# Side-chain swaps in a minibinder against a nucleotidyltransferase domain protein

The target was a polymerase beta nucleotidyltransferase domain-containing protein from unclassified Candidatus Latescibacteria.

Target sequence: MIATDDMRILLAHAKKYKLTKVILFGSSKEKTDARDIDIGIRGIAPEFFFDFGWELYRDLSKPVDVIDLSKDCLFNRLVEKDGLALYG

Starting binder sequence: MSERELKRTIAGAIKLAIFMAENAKDPREFQRMRIRGSFAEDDYRRIVRDVVEYLNSNGYIAYVEGDYLYVRPANQ

Co-folded model of the target and the binder:
Amino acid sequence: MIATDDMRILLAHAKKYKLTKVILFGSSKEKTDARDIDIGIRGIAPEFFFDFGWELYRDLSKPVDVIDLSKDCLFNRLVEKDGLALYG
Amino acid sequence: MSERELKRTIAGAIKLAIFMAENAKDPREFQRMRIRGSFAEDDYRRIVRDVVEYLNSNGYIAYVEGDYLYVRPANQ
């Protein structure tokens, strides 16, 4: 689960970077003992990927793990299949 | 990626790595960040090499395992 304030902040950053998709996955989808917020994204220019991650790490209530879903691999396909779409 | 875009990418990764290492609850514990993005293989190899080299030369212990960069301050 993601806190309401974290959700609001995440979506504001997603809009700023003009992302086309944001997906919550991993233990943060289930909540409770989640230590990290696990986010998959689409639509980011590669040179800004780490800037986005830094802004989320700075502004969210928990550490964040961000993956770029545009790489075609089994893990990313599973994230898109089973994750919780928050945007896009 | 152009050389300009690649340099920005490397700088961004270093900035995030340092921020994570310096803001960890326990500075002896390695923090991790995903270092593998949607980069062409040559770009990725350059990113990993330059990021790790910079961090290890500038007061951190850093290494890559799988898709993750691990980093912590070298001194407590």

All structures and outcomes here were computed predictions, and none was measured at the bench.

## The patch around target F50 and W54

The predicted outcome of the binder swap F39R was no real change in binding. F39, in a loop, had rested against target P46 and F50. The arginine still touched F50 and made a hydrogen bond to the backbone of P46, so its long stem and polar tip may have compensated for the missing ring. The starting design remained the parent sequence.

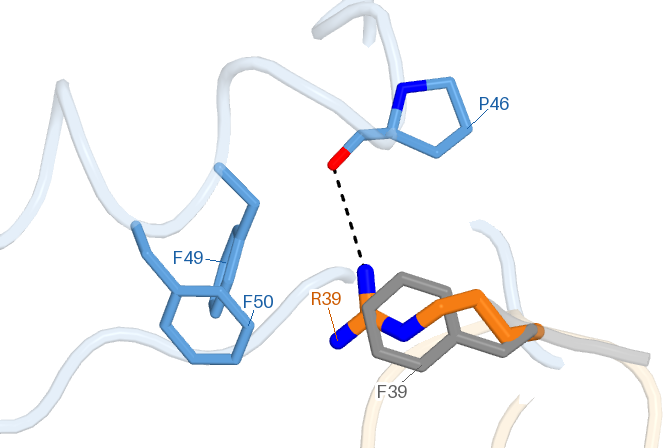
F39R beside target P46, F49 and F50, with the old side chain in gray, the new one in orange and target residues in blue. Here and below, any dashes link polar atoms that lie close in one sampled model; the text follows the consensus of the predictions, so the two can differ.

A13V, in the binder's first helix, appeared strongly detrimental to modelled binding. Valine met target F50 as alanine had, but binder M1, L16 and I35 lost their contacts with target P46, G53 and F50, respectively. Two extra methyl groups probably crowded a close fit and displaced the neighbours. A13 was kept.

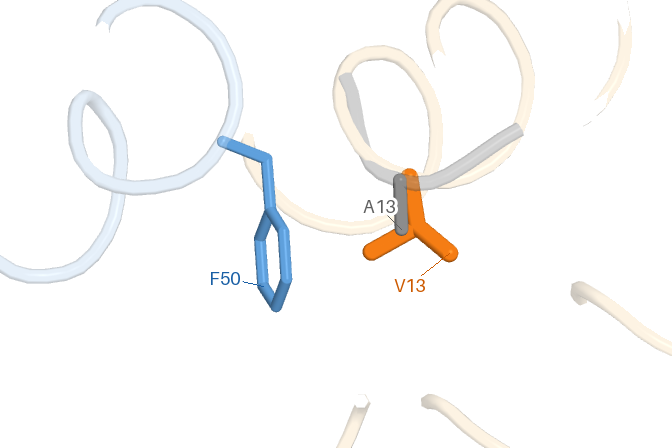
A13V next to target F50.

The predicted affinity conferred by K15I trailed far behind that of the parent sequence. K15, on the first helix, had lain against target W54, whereas isoleucine found no lasting contact. A long, flexible lysine can stretch along an indole ring, which a shorter, branched side chain may have been unable to reach. The swap was dropped.

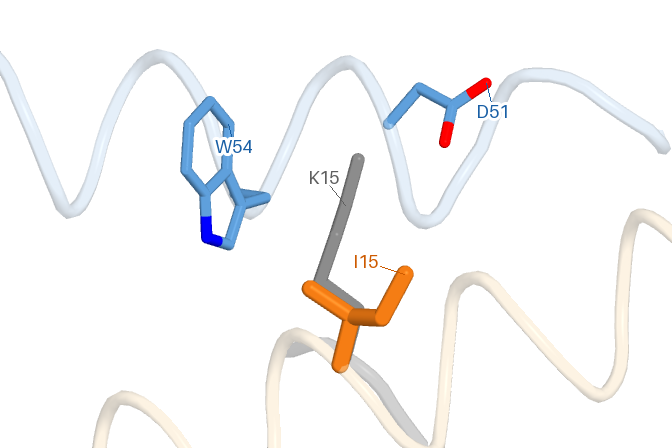
K15I with target D51 and W54.

## Around target D51

The computed outcome of G12S and Q31R together was a gain in binding. G12, in the first helix, had only grazed target F50 and D51, and serine added a hydrogen bond to D51. On the first strand, Q31 had brushed target Y57, and arginine made similarly faint contact with target D36, Y57 and P63.

The new hydrogen bond was a plausible source of the gain, although neither swap was tested alone. The variant also lost the packing of binder R8 on target E47, the salt bridge from binder R34 to target D65, and the hydrogen bond from binder S38 to the target K71 backbone. Both swaps entered the parent sequence.

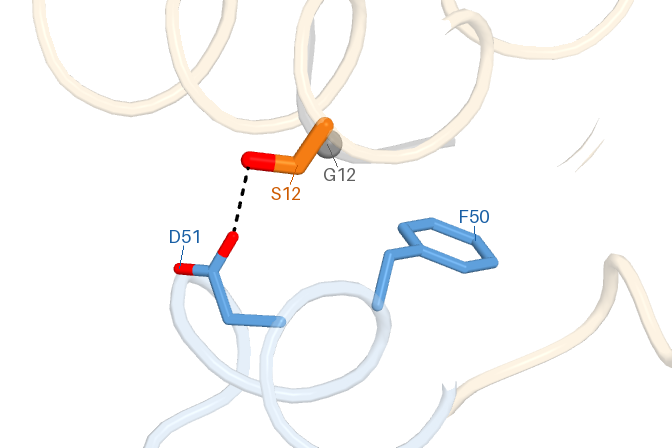
G12S facing target F50 and D51.

S12L appeared highly detrimental to predicted binding. Leucine pressed against target D51 where serine had formed a hydrogen bond, and binder L16 lost touch with target G53. A bulky hydrocarbon beside a carboxylate probably both crowded the helix and deprived the charge of a polar partner. S12 stayed.

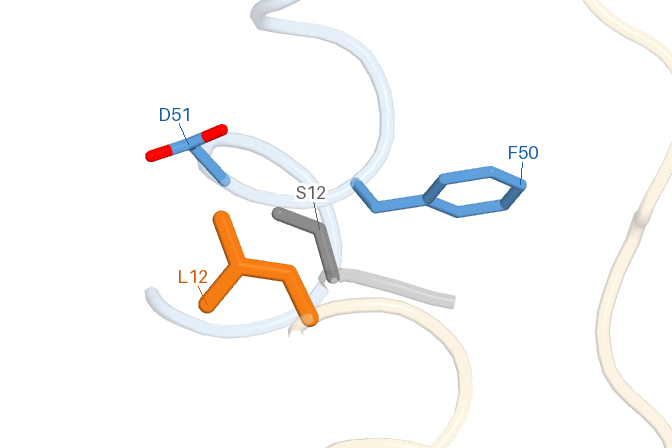
S12L alongside target F50 and D51.

## The binder loop and its surroundings

With I35R and Y68K, expected affinity fell far below that of the parent sequence. Loop residue I35 had touched target F50, while Y68 on the third strand had both packed against and hydrogen-bonded to target D65. The variant could not be placed reliably, so its contacts were unknown. A charge beside F50 or the loss of the tyrosine could have been responsible, and neither swap was kept.

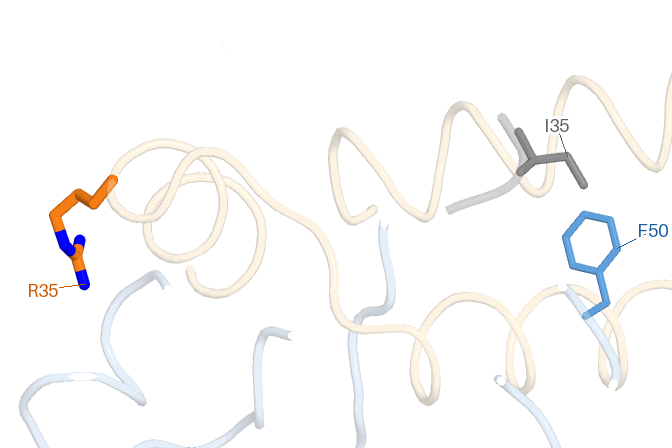
I35R near target F50, with the variant laid onto the parent's pose.

The predicted outcome of E41D was essentially unchanged binding. Neither acid held a steady contact with the target from this position in the second helix. The salt bridge between binder R34 and target D65 returned without evident benefit, and the parent sequence was retained.

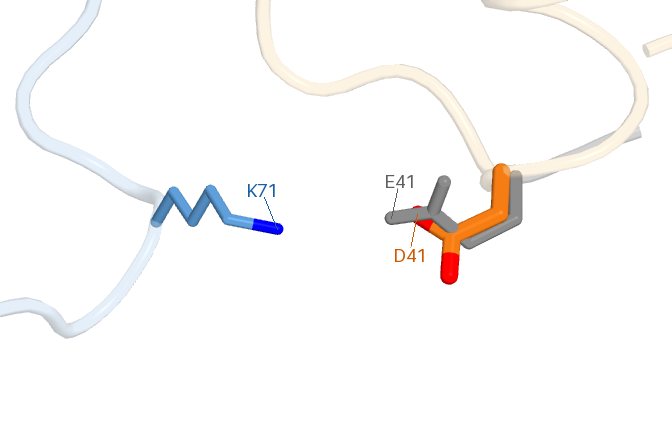
E41D shown with target K71.

The pair S38L and I47V appeared severely detrimental to computed binding. In the loop, serine's hydrogen bond to target D68 gave way to leucine contacts with target S70 and K71. In the second helix, residue 47 only skimmed target F50 before and after. Leucine may have suited this polar patch poorly, or valine may have loosened the binder's own packing. The effects could not be separated, and both swaps were discarded.

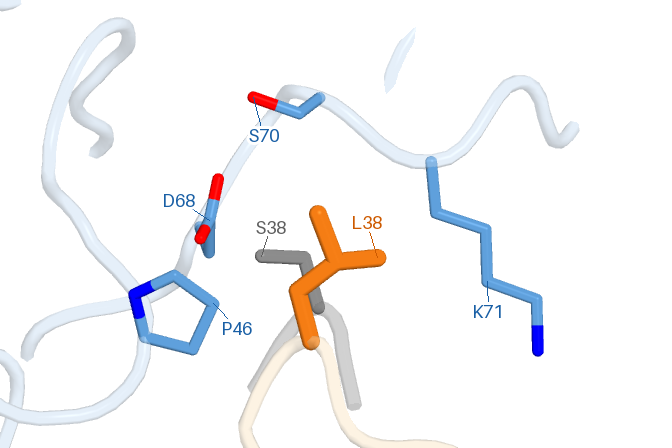
S38L among target P46, D68, S70 and K71.

## The first helix and the target's aromatic face

The modelled affinity conferred by F19M roughly equalled that of the parent sequence. Methionine covered target W54, Y57 and R58 just as phenylalanine had, although binder L16 lost its contact with Y57. A flexible nonpolar chain seemed able to stand in for the ring. F19 was retained.

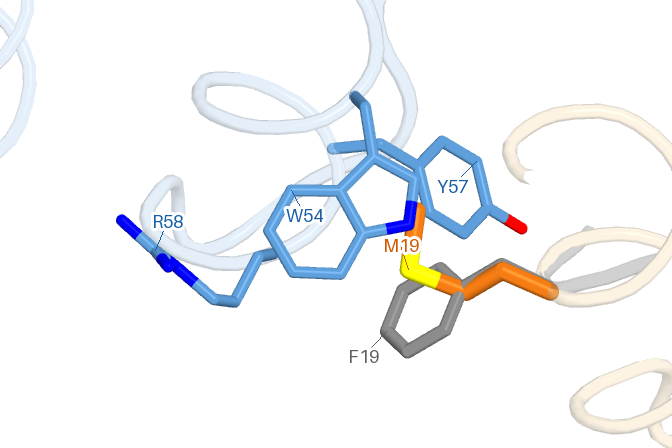
F19M against target W54, Y57 and R58.

The predicted outcome of A13E with F19W was a large loss of binding. A13 had sat against target F50, and F19 against target W54, Y57 and R58, but no dependable arrangement emerged for the variant. The earlier valine result cast suspicion on the larger, charged residue at 13, though tryptophan could also have contributed. Neither swap went forward.

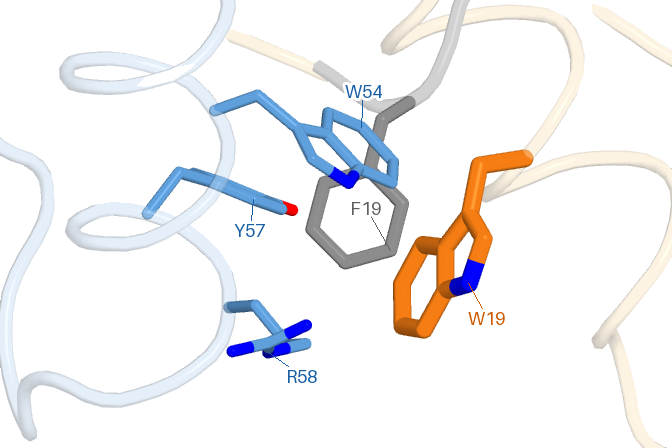
F19W with target W54, Y57 and R58.

F19H appeared detrimental to binding in the model. Histidine kept the contact with target Y57 but gave up those with W54 and R58. Since methionine had been tolerated, the position seemed to depend more on nonpolar reach than on having a ring. The parent sequence stood.

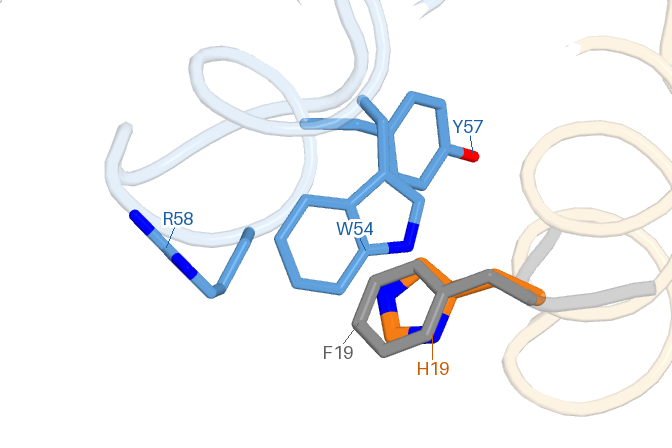
F19H beside target W54, Y57 and R58.

The expected affinity with A13K lagged far behind that of the parent sequence. Alanine's methyl group had fitted against target F50, while the lysine variant yielded no trustworthy pose to inspect. As with valine, a shortage of room was a reasonable inference, with charge perhaps adding to the cost. The swap was set aside.

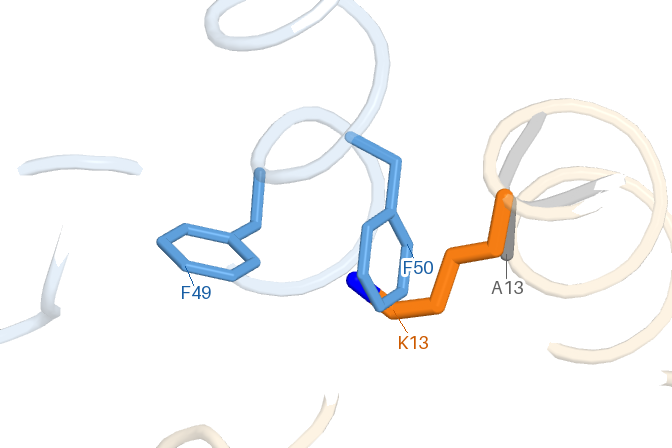
A13K near target F49 and F50, with the variant superimposed on the parent's pose.

The computed outcome of R8N with F30M was no appreciable change in binding. R8 had made a salt bridge to target D51, touched F48 and hydrogen-bonded to the E47 backbone, and asparagine kept none of this. Loop position 30 had no stable target contact in either form. The contacts did not explain why losing so much mattered so little. Neither swap was adopted.

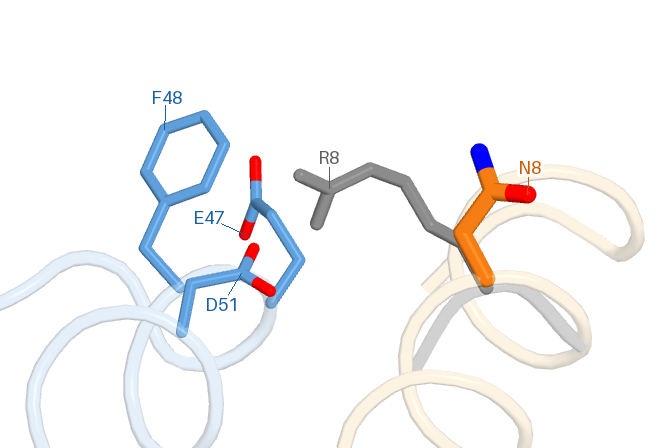
R8N with target E47, F48 and D51.

A13I appeared very damaging to predicted binding. No reliable pose showed what became of alanine's contact with target F50. Valine, lysine and isoleucine had now each fared badly as single swaps, which pointed to size as the shared problem, even beside a hydrophobic partner. Alanine stayed.

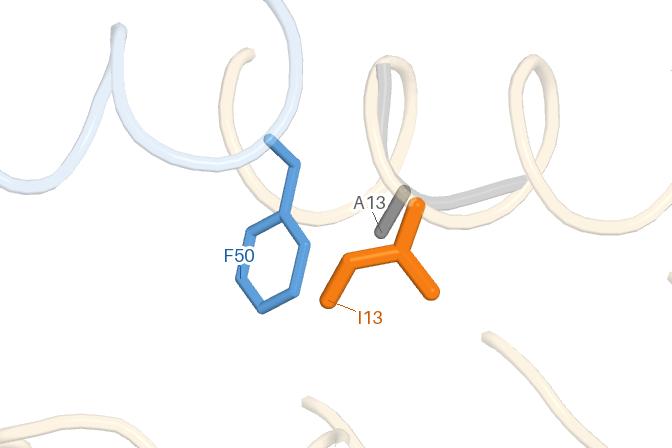
A13I beside target F50.

The modelled affinity conferred by M20W fell well short of that of the parent sequence. Methionine had touched target Y57. Tryptophan touched both Y57 and P63, and the salt bridge from binder R34 to target D65 reappeared. These added contacts did not account for the large loss, though the rigid indole may have fitted awkwardly. M20 was kept.

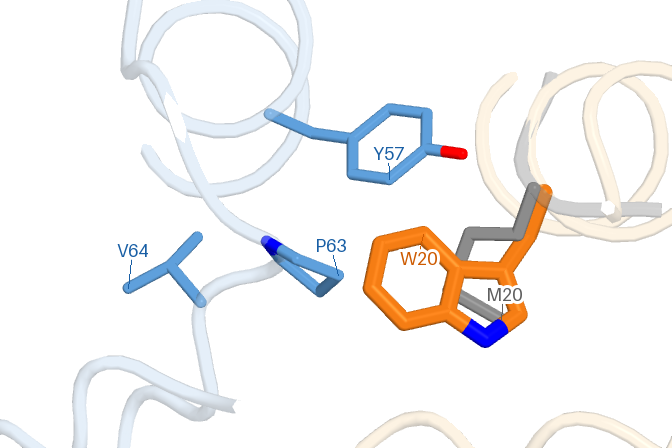
M20W near target Y57, P63 and V64.

## The polar edge at target D68 and S70

The predicted outcome of S38N was a gain in binding. This loop position exchanged its hydrogen bond to target D68 for packing against target S70, and binder R34 regained its salt bridge to target D65. That bridge had also returned in variants that brought no gain, so it was an incomplete explanation. The amide may have filled more space than serine while still suiting polar surroundings. S38N joined the parent sequence.

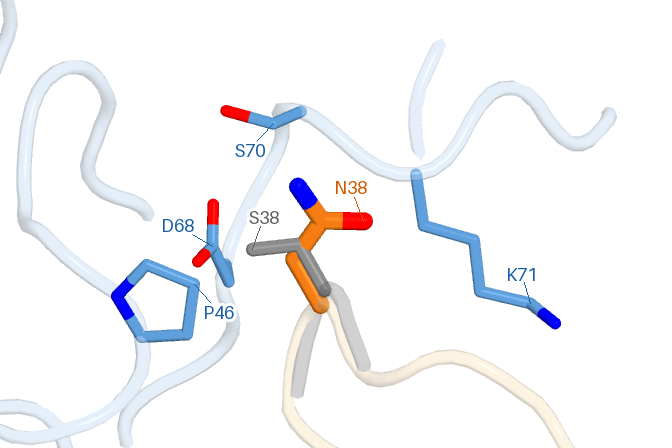
S38N among target P46, D68, S70 and K71.

## Side chains surrounding target F50

I47N appeared strongly detrimental to modelled binding. Isoleucine had made only glancing contact with target F50, and asparagine held no steady contact. The loop's contacts changed too: binder N38 traded target S70 for F49, binder F39 left target P46, and binder R36 no longer sat close to the like charge of target K71. I47 may therefore have supported the loop through hydrophobic packing within the binder. It was retained.

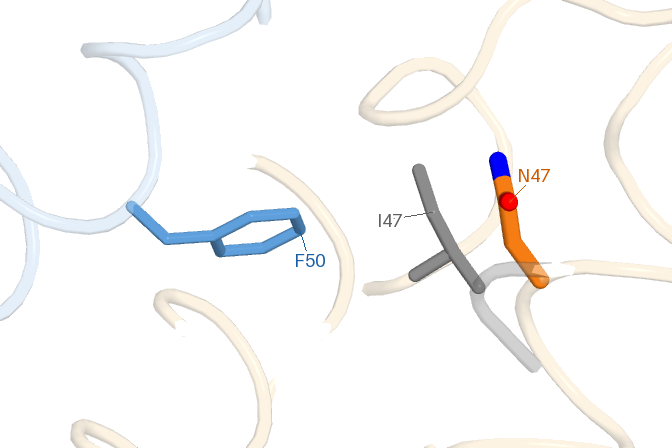
I47N shown with target F50.

The predicted affinity conferred by L16Y exceeded that of the parent sequence. From the first helix, leucine had contacted target G53, W54 and Y57. Tyrosine kept these and reached target F50, and binder I47 now settled against F50 as well. Because G53 has no side chain, it probably left a hollow among the aromatic residues that a broad ring could fill. The swap was carried forward.

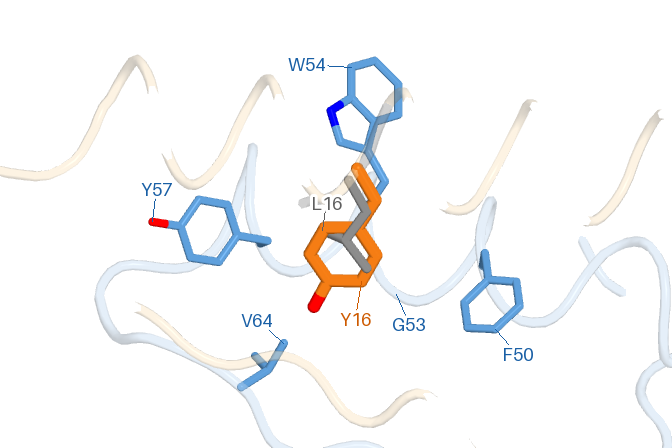
L16Y with target F50, G53, W54, Y57 and V64.

## The whole interface

The best design carried G12S, L16Y, Q31R and S38N. Its predicted binding was far better than that of the starting design, and its interface was modelled with confidence.

Final binder sequence: MSERELKRTIASAIKYAIFMAENAKDPREFRRMRIRGNFAEDDYRRIVRDVVEYLNSNGYIAYVEGDYLYVRPANQ

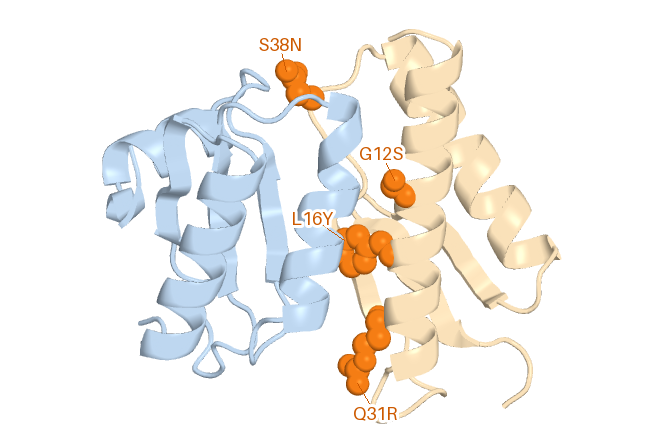
The final complex, with the target in pale blue, the binder in pale orange and the side chains that differ from the start as orange spheres.

The predictions favored close, largely nonpolar coverage of the target helix bearing F50, G53, W54 and Y57. On the binder's first helix, this meant a small alanine at 13, a long lysine at 15 beside W54, tyrosine at 16 over G53, phenylalanine or methionine at 19, and methionine at 20. Binder T9, M33, I35, F39 and I47 completed the enclosure of F50, with arginine tolerated at 39.

Around that core, the predictions favored modest polar side chains: serine at binder position 12 facing target D51, gained together with R31, and asparagine at 38 beside target D68 and S70. Binder R34 and Y68 engaged target D65, and binder R32 paired with target D36, though their separate contributions were untested.

The predictions disfavored enlarging binder residue 13, placing leucine at 12 or tryptophan at 20, shortening 15 to isoleucine, and making 19 or 47 polar. Extra bulk was favored where the target seemed to leave room for it, and additional contacts alone were a poor guide to predicted binding.